Designing a small protein against 3-hydroxyacyl-ACP dehydratase

This site asks a binder to handle several kinds of chemistry at once. A strand edge offers backbone hydrogen bonds, greasy side chains lie beside it, and farther along, arginines and a lysine share the surface with a glutamate. The target is 3-hydroxyacyl-ACP dehydratase from Reichenbachiella, and the binder is a 68-residue miniprotein. Every structure and change in binding described here comes from computer prediction, with nothing measured at the bench.

Target sequence: MNNFHDLITFGDLRREEDEYVVPLTIDATHDVFDGHFPQHPVLPGVVTMEVLRRALELATQQKLRLSTAANIKFLGMIDPRATPEMVMRFSVTDSDDGLKVKASLRAAGDDSIVFKQQATFHVY

Starting binder: SIIIEFQSKPQFEDFVKNAVKFPDLLDEDDDIDKKLIKIIYKKLKKAEKLYKSDDSTIRVNLDEEDLN

Predicted complex (target, then binder):
């Protein structure tokens, strides 16, 4: 069984104005897709939440746990064969309550948004 | 509180079906709180019973009681 880093490969983290930008590639041949779904692979929405958490670790060098979320929005289904290359864009603001994050996951080709999250994370 | 929103019923159903498998992808040492994912799954599974077939947008709120 492959683990998460075999499923999602991050590219180079960069800054664009007030945002971090992290490209990523999905391995469409990963075992997670065998039962989900035959002939129509779809990246599980819960995986996109973990993608963000790991992208935040790249940017902040801290281990983080989700504390609260004003919204977690699943806006489109992700076909890893059609859109294997994606980009996570996010901003991070320090506050007394933790790290406040606004993020979007987008297809690299047409910049269409498939996932958004506005949340607070804590260091653990 | 945690507020989760799905644009369509198929996306909601997809999330619920896959939340069971998600912990298998994570290492114990590097994992987010697997307890949180199980709480989210239980809440969404319970909410699935309450939704009617023609809802286009599904919103679920996990309050402090759900998260403890």
């Amino acid at each position: 069984m492959n683990n998460f880093h075999d499923l999602i490969t991050f590219g180079d983290l960069r800054r664009e104005e007030d945002e971090y930008v992290v490209p990523l590639t999905i391995d469409a041949t990963h075992d997670v897709f065998d039962g989900h779904f035959p002939q129509h692979p779809v990246l599980p929405g819960v995986v996109t939440m973990e993608v963000l958490r790991r992208a935040l670790e790249l940017a902040t060098q801290q281990k983080l746990r989700l504390s609260t979320a004003a919204n977690i929005k699943f806006l489109g289904m992700i076909d890893p064969r059609a859109t294997p290359e994606m980009v996570m864009r996010f901003s991070v603001t320090d506050s007394d309550d933790g790290l406040k994050v606004k993020a979007s996951l987008r297809a690299a080709g047409d910049d269409s948004i498939v996932f958004k999250q506005q949340a607070t994370f804590h260091v653990y | 509180s945690i507020i989760i929103e799905f644009q369509s019923k198929p996306q909601f159903e997809d999330f619920v079906k896959n939340a069971v498998k998600f912990p298998d992808l994570l290492d114990e040492d590097d994992d987010i709180d697997k307890k949180l994912i199980k709480i989210i799954y239980k809440k969404l599974k319970k909410a699935e019973k309450l939704y009617k077939s023609d809802d286009s947008t599904i919103r679920v709120n996990l309050d402090e009681e759900d998260l403890n």

The binder's first strand pairs with the target's strand from Ala69 to Phe74. Its first helix lies across the target's His36, Val46 and Met49, and a loop leads into a second helix near the target's Glu50, Arg65 and Leu66. Each design mutates the parent, meaning the best design so far, and is compared with it.

The first design changes phenylalanine 15 to leucine and scores below the parent. From the first helix, the binder's Phe15 rests against the target's Gly45, Val46, Met49 and Phe74. Leucine loses Met49, and the pairing at the binder's N-terminus shifts. The smaller side chain probably leaves this hydrophobic patch underfilled, and Phe15 stays.

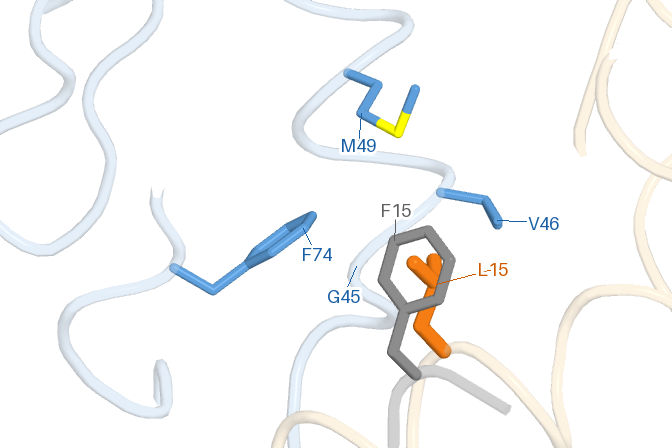
Phenylalanine 15 to leucine, with the old side chain in gray, the new one in orange and the target's Gly45, Val46, Met49 and Phe74 in blue. Throughout, dashed lines are the polar contacts of just the one model drawn; only those that persist from model to model count as bonds in the text.

Next come glutamate 5 to arginine and lysine 17 to valine together, and predicted affinity decreases. The binder's Glu5 pairs through its backbone with the target's Ile72 and Phe74 and leans on Lys73, while its Lys17 has no lasting contact. The mutant cannot be placed on the target with confidence. Arginine might repel Lys73, and valine is a poor helix former, but the effects cannot be separated. Both are dropped.

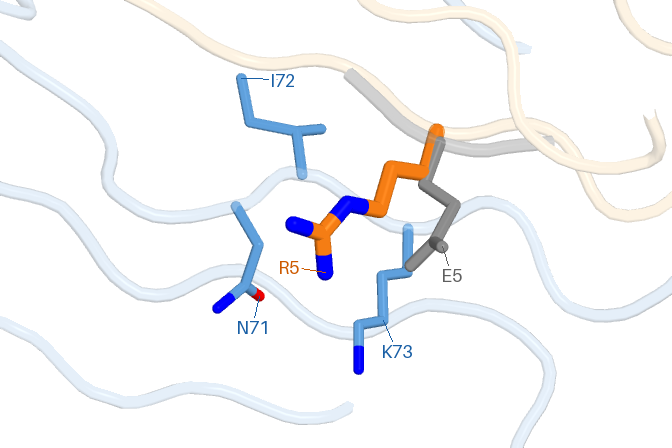
Glutamate 5 to arginine, with the target's Asn71, Ile72 and Lys73.

Changing aspartate 14 to phenylalanine is predicted to be tolerated, with no clear gain. In the first helix, Asp14 hydrogen bonds to the target's His36 and touches Met77. The ring gives up that bond, keeps Met77 and adds Phe37, so new packing may offset the lost polar contact. The parent is retained.

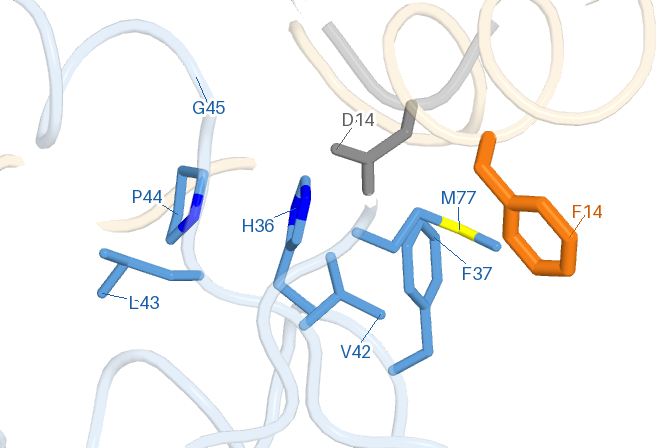
Aspartate 14 to phenylalanine, near the target's His36, Phe37 and Met77.

With glutamine 7 to lysine, predicted affinity increases. In the loop after the binder's first strand, both residues make a backbone hydrogen bond with the target's Phe74 and lie against Leu75. The unchanged contacts do not explain the gain. This design becomes the parent.

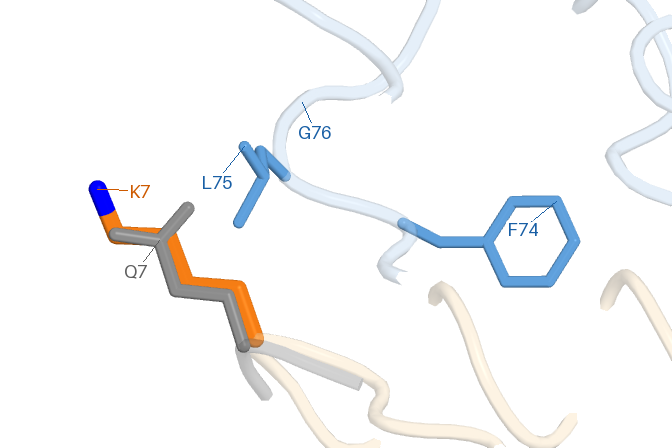
Glutamine 7 to lysine, beside the target's Phe74, Leu75 and Gly76.

Phenylalanine 6 to valine, combined with lysine 17 to leucine, scores below the parent. Valine still meets the target's Phe74 from the binder's strand, and position 17 still has no regular partner. Elsewhere, the binder's Asp14 gains contacts, but its Gln11 and Leu25 lose hydrogen bonds to the target's Phe74 and Phe4, respectively. Removing a ring may unsettle the neighboring helix, though either mutation could be responsible. Neither is kept.

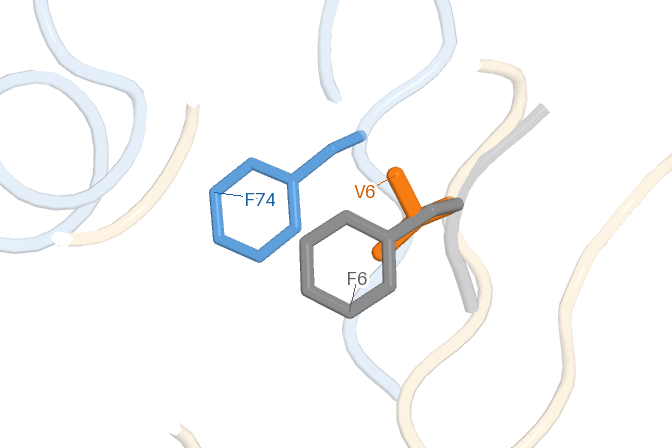
Phenylalanine 6 to valine, with the target's Phe74.

In the second helix, leucine 36 to isoleucine is predicted to be damaging. The binder's Leu36 sits against the target's Leu66, which isoleucine only grazes. The two are equal in size, but isoleucine branches closer to the backbone and seems to put its bulk in the wrong place. Leucine remains.

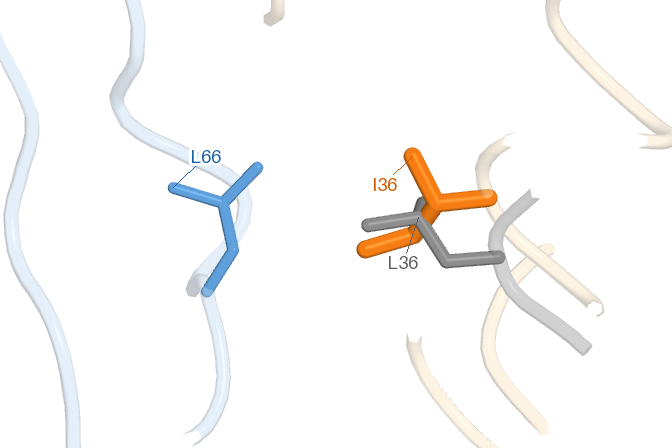
Leucine 36 to isoleucine, with the target's Leu66.

Predicted affinity decreases when isoleucine 32 changes to glutamate. In the parent, this second-helix residue lies against the target's Arg65 and Tyr124. Glutamate keeps only Tyr124 and forms no salt bridge with the arginine. The useful part of Arg65 here may be its hydrocarbon stem, so a nearby positive charge does not automatically call for an acid. The mutation is discarded.

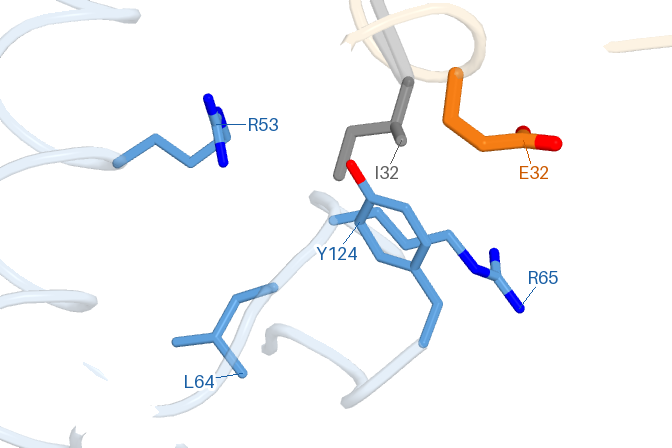
Isoleucine 32 to glutamate, near the target's Arg65 and Tyr124.

One position along, aspartate 33 to glutamate scores below the parent. Both acids form a salt bridge with the target's Arg53 while sitting close to the like charge of Glu50. Glutamate adds packing against Arg53, but the binder's Gln11 loses its bond to the target's Phe74 and its Ile37 leaves Val46. Those losses may outweigh the local gain, and the parent stands.

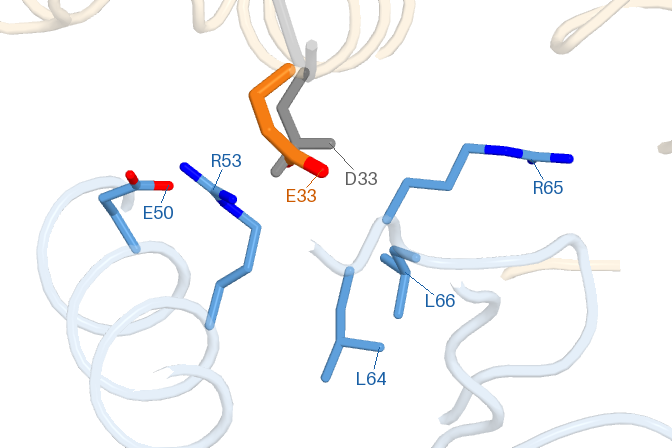
Aspartate 33 to glutamate, with the target's Glu50, Arg53 and Arg65.

Isoleucine 3 to valine and isoleucine 4 to leucine, made together in the first strand, are predicted to be advantageous. The backbone at binder position 3 switches from the target's Ala70 to Ala69 while holding Ile72. Leu4 keeps the target's Phe74 but no longer touches Ile72. The strand may sit more comfortably this way, although the contacts give no clear reason and neither mutation can take the credit alone. Both go into the new parent.

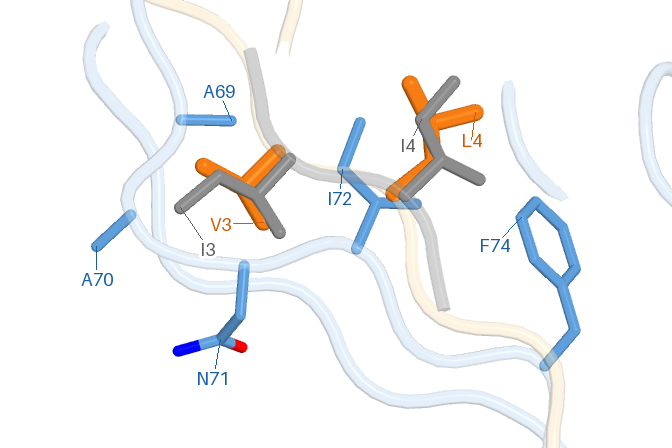
Isoleucine 3 to valine and isoleucine 4 to leucine, along the target's Ala69, Ala70, Ile72 and Phe74.

Glutamine 11 to leucine leaves predicted affinity about the same. From the first helix, the glutamine side chain hydrogen bonds to the backbone of the target's Phe74 and Gly76. Leucine cannot, but it keeps the packing on Gly76 and Met77 and adds Leu75. This looks like an even trade, and Gln11 stays.

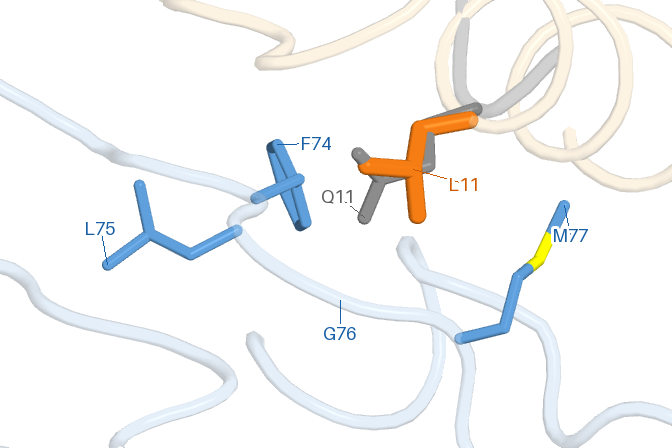
Glutamine 11 to leucine, with the target's Phe74, Leu75, Gly76 and Met77.

Aspartate 33 to glutamate is now tried on the current parent, and predicted affinity increases. Here the binder's Asp33 merely touches the target's Arg65. Glutamate, longer by a methylene, lies against Arg53, forms a salt bridge with it and makes a backbone hydrogen bond with Tyr124, despite the nearby Glu50. The binder's Asp29 also engages the target's Lys63. The earlier parent already had the Arg53 bridge, which may be why the same mutation fared differently there. Glu33 is carried forward.

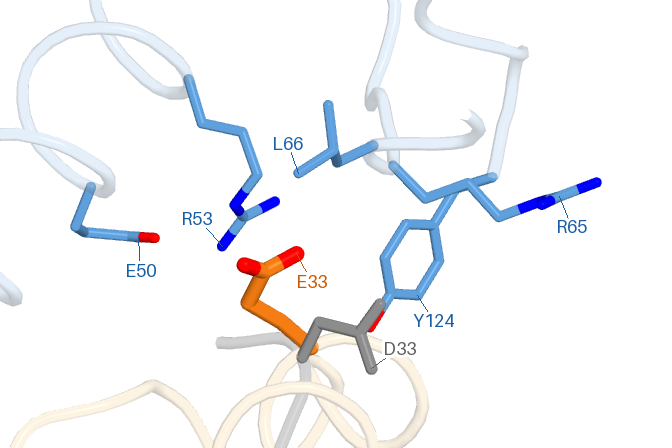
Aspartate 33 to glutamate, among the target's Glu50, Arg53, Arg65 and Tyr124.

Aspartate 30 to proline scores far below this new parent. From the loop between the helices, the binder's Asp30 forms salt bridges with the target's Arg53, Arg54 and Lys63, plus a backbone hydrogen bond with Tyr124. Proline holds none of these, and the binder's Asp29, Asp31 and Ile32 lose backbone bonds to the target too. Losing the charge and constraining the backbone probably both disturb the loop. Asp30 is retained.

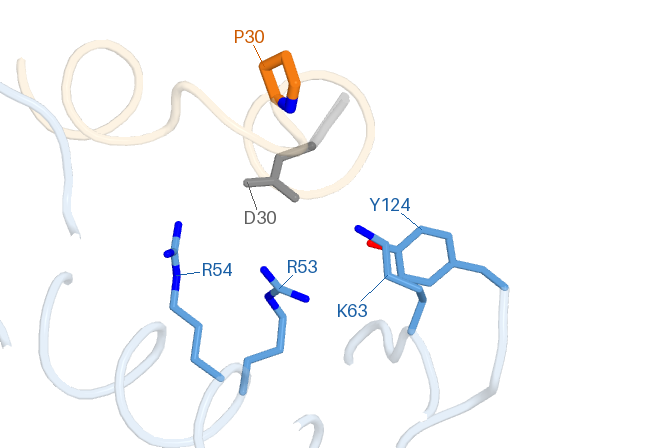
Aspartate 30 to proline, with the target's Arg53, Arg54, Lys63 and Tyr124.

Pairing phenylalanine 22 to glycine with aspartate 30 to proline makes predicted affinity decrease sharply. The binder's Phe22, in the first helix, covers the target's Phe4, Val46, Val47 and Glu50, whereas glycine just brushes Val46. Pro30 again has no lasting contact. Since proline alone causes a large drop, the cost of losing the ring remains unknown. Both mutations are set aside.

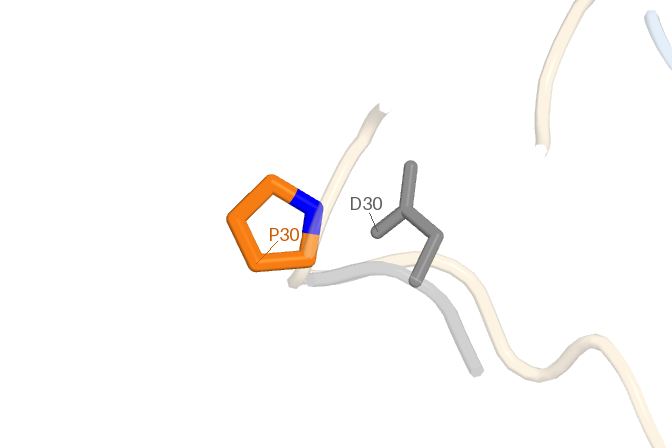
Aspartate 30 to proline, with the old binder laid onto the new pose and no target residue near enough to draw.

Phenylalanine 15 to glutamine is predicted to be severely damaging. The ring's packing on the target's Gly45, Val46, Met49 and Phe74 gives way to a hydrogen bond with the Gly45 backbone. The binder's Asp27 and Asp29 also lose their salt bridges. Together with the leucine result, this suggests that the patch needs both bulk and hydrophobicity, and the parent keeps Phe15.

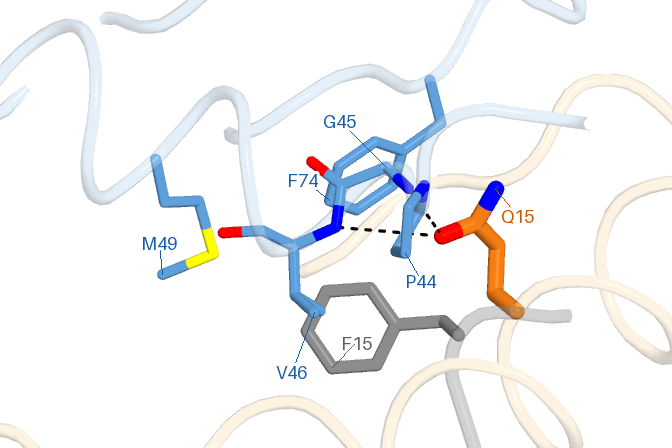
Phenylalanine 15 to glutamine, with the target's Gly45, Val46, Met49 and Phe74.

The design with aspartate 29 to glutamate scores below the parent. In the loop, the binder's Asp29 holds the target's Lys63 by a salt bridge and a backbone hydrogen bond. Glutamate makes no stable contact, and neighboring binder residues let go of the target's Arg54 and Tyr124. The charge is unchanged, so side-chain length or loop shape is the likely cause. Aspartate stays.

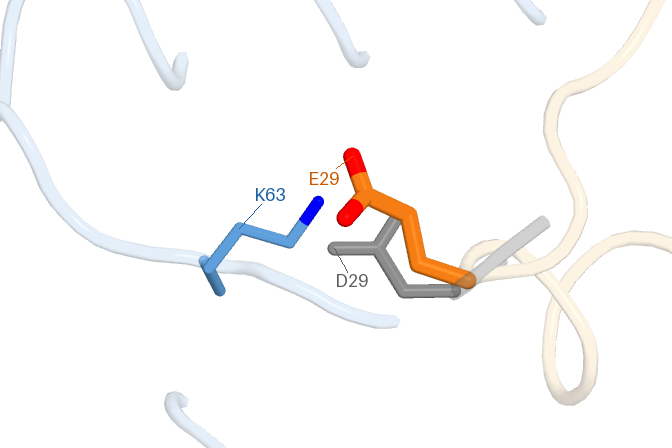
Aspartate 29 to glutamate, with the target's Lys63.

For asparagine 18 to threonine, predicted affinity decreases. In the first helix, both residues touch the target's His36 and Pro44, but only asparagine hydrogen bonds to His36. The shorter threonine presumably cannot place its hydroxyl for that bond. The binder's Asp31 and Ile32 also lose their bonds to the target's Tyr124, and the mutation is dropped.

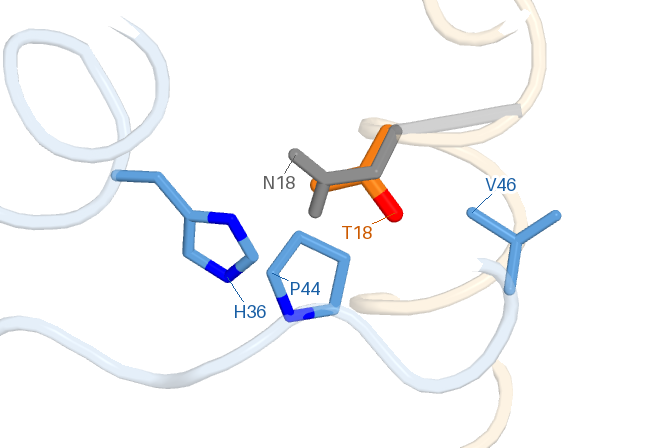
Asparagine 18 to threonine, near the target's His36, Pro44 and Val46.

Glutamine 11 to leucine returns, this time with Glu33 in place, and scores level with the parent. Leucine again exchanges hydrogen bonds to the target's Phe74 and Gly76 for contact with Leu75. The repeat suggests that either chemistry suits this spot, and the parent is unchanged.

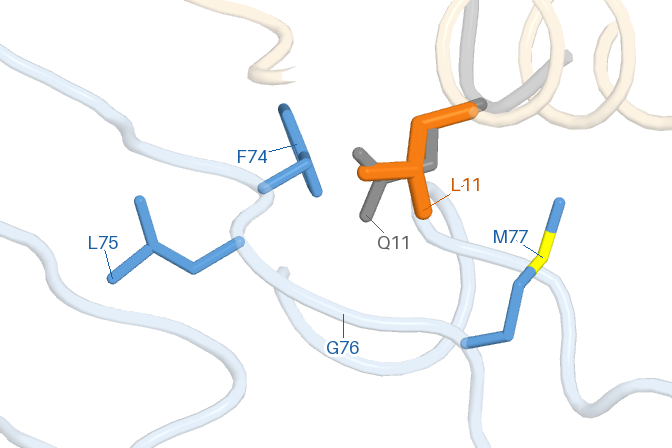
Glutamine 11 to leucine, beside the target's Phe74, Leu75, Gly76 and Met77.

Shortening isoleucine 32 to valine is predicted to be damaging. Valine still touches the target's Arg65 and Tyr124, but the backbone bonds to Tyr124 from binder positions 31 and 32 disappear. As glutamate also scored lower here, isoleucine's full hydrophobic bulk may help seat the start of the second helix. Ile32 stays.

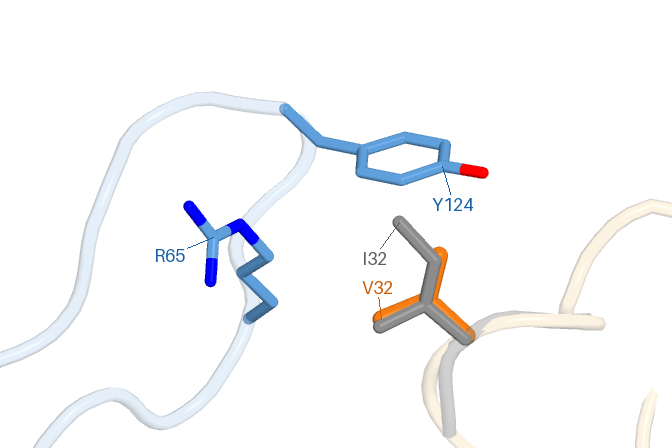
Isoleucine 32 to valine, with the target's Arg65 and Tyr124.

The best design overall carries isoleucine 3 to valine, isoleucine 4 to leucine, glutamine 7 to lysine and aspartate 33 to glutamate. It scores far above the starting binder, and its interface is predicted with confidence.

Final binder: SIVLEFKSKPQFEDFVKNAVKFPDLLDEDDDIEKKLIKIIYKKLKKAEKLYKSDDSTIRVNLDEEDLN

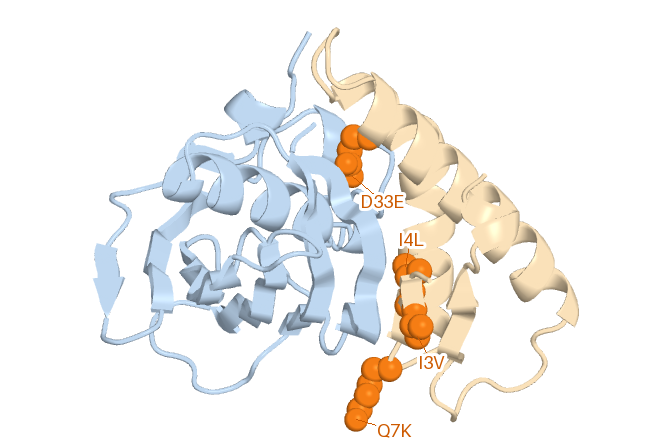
The whole final complex, with the target in pale blue, the binder in pale orange and the side chains that differ from the start as orange spheres.

The predictions favor a binder that pairs a strand with the target's Ala69 to Phe74, with Val3 and Leu4 as a pair and Lys7 just beyond. On the binder's first helix, they favor a large hydrophobic ring at 15 for the target's Val46, Met49 and Phe74, and asparagine at 18 for His36. Phe6 and Phe22 also line the interface, though neither was changed alone. Binder positions 11 and 14 accept either the polar or the hydrophobic residue tried.

Facing the target's Arg53, Arg54 and Lys63, the predictions favor acids of particular lengths: aspartate at binder positions 29 and 30, and glutamate at 33, though only in the parent carrying Val3 and Leu4. The second helix does best with isoleucine at 32 against the target's Arg65 and Tyr124, and leucine at 36 against Leu66. The changes to avoid are a smaller or polar side chain at 15, proline at 30, an acid at 32, and seemingly conservative swaps at 18, 29, 32 and 36.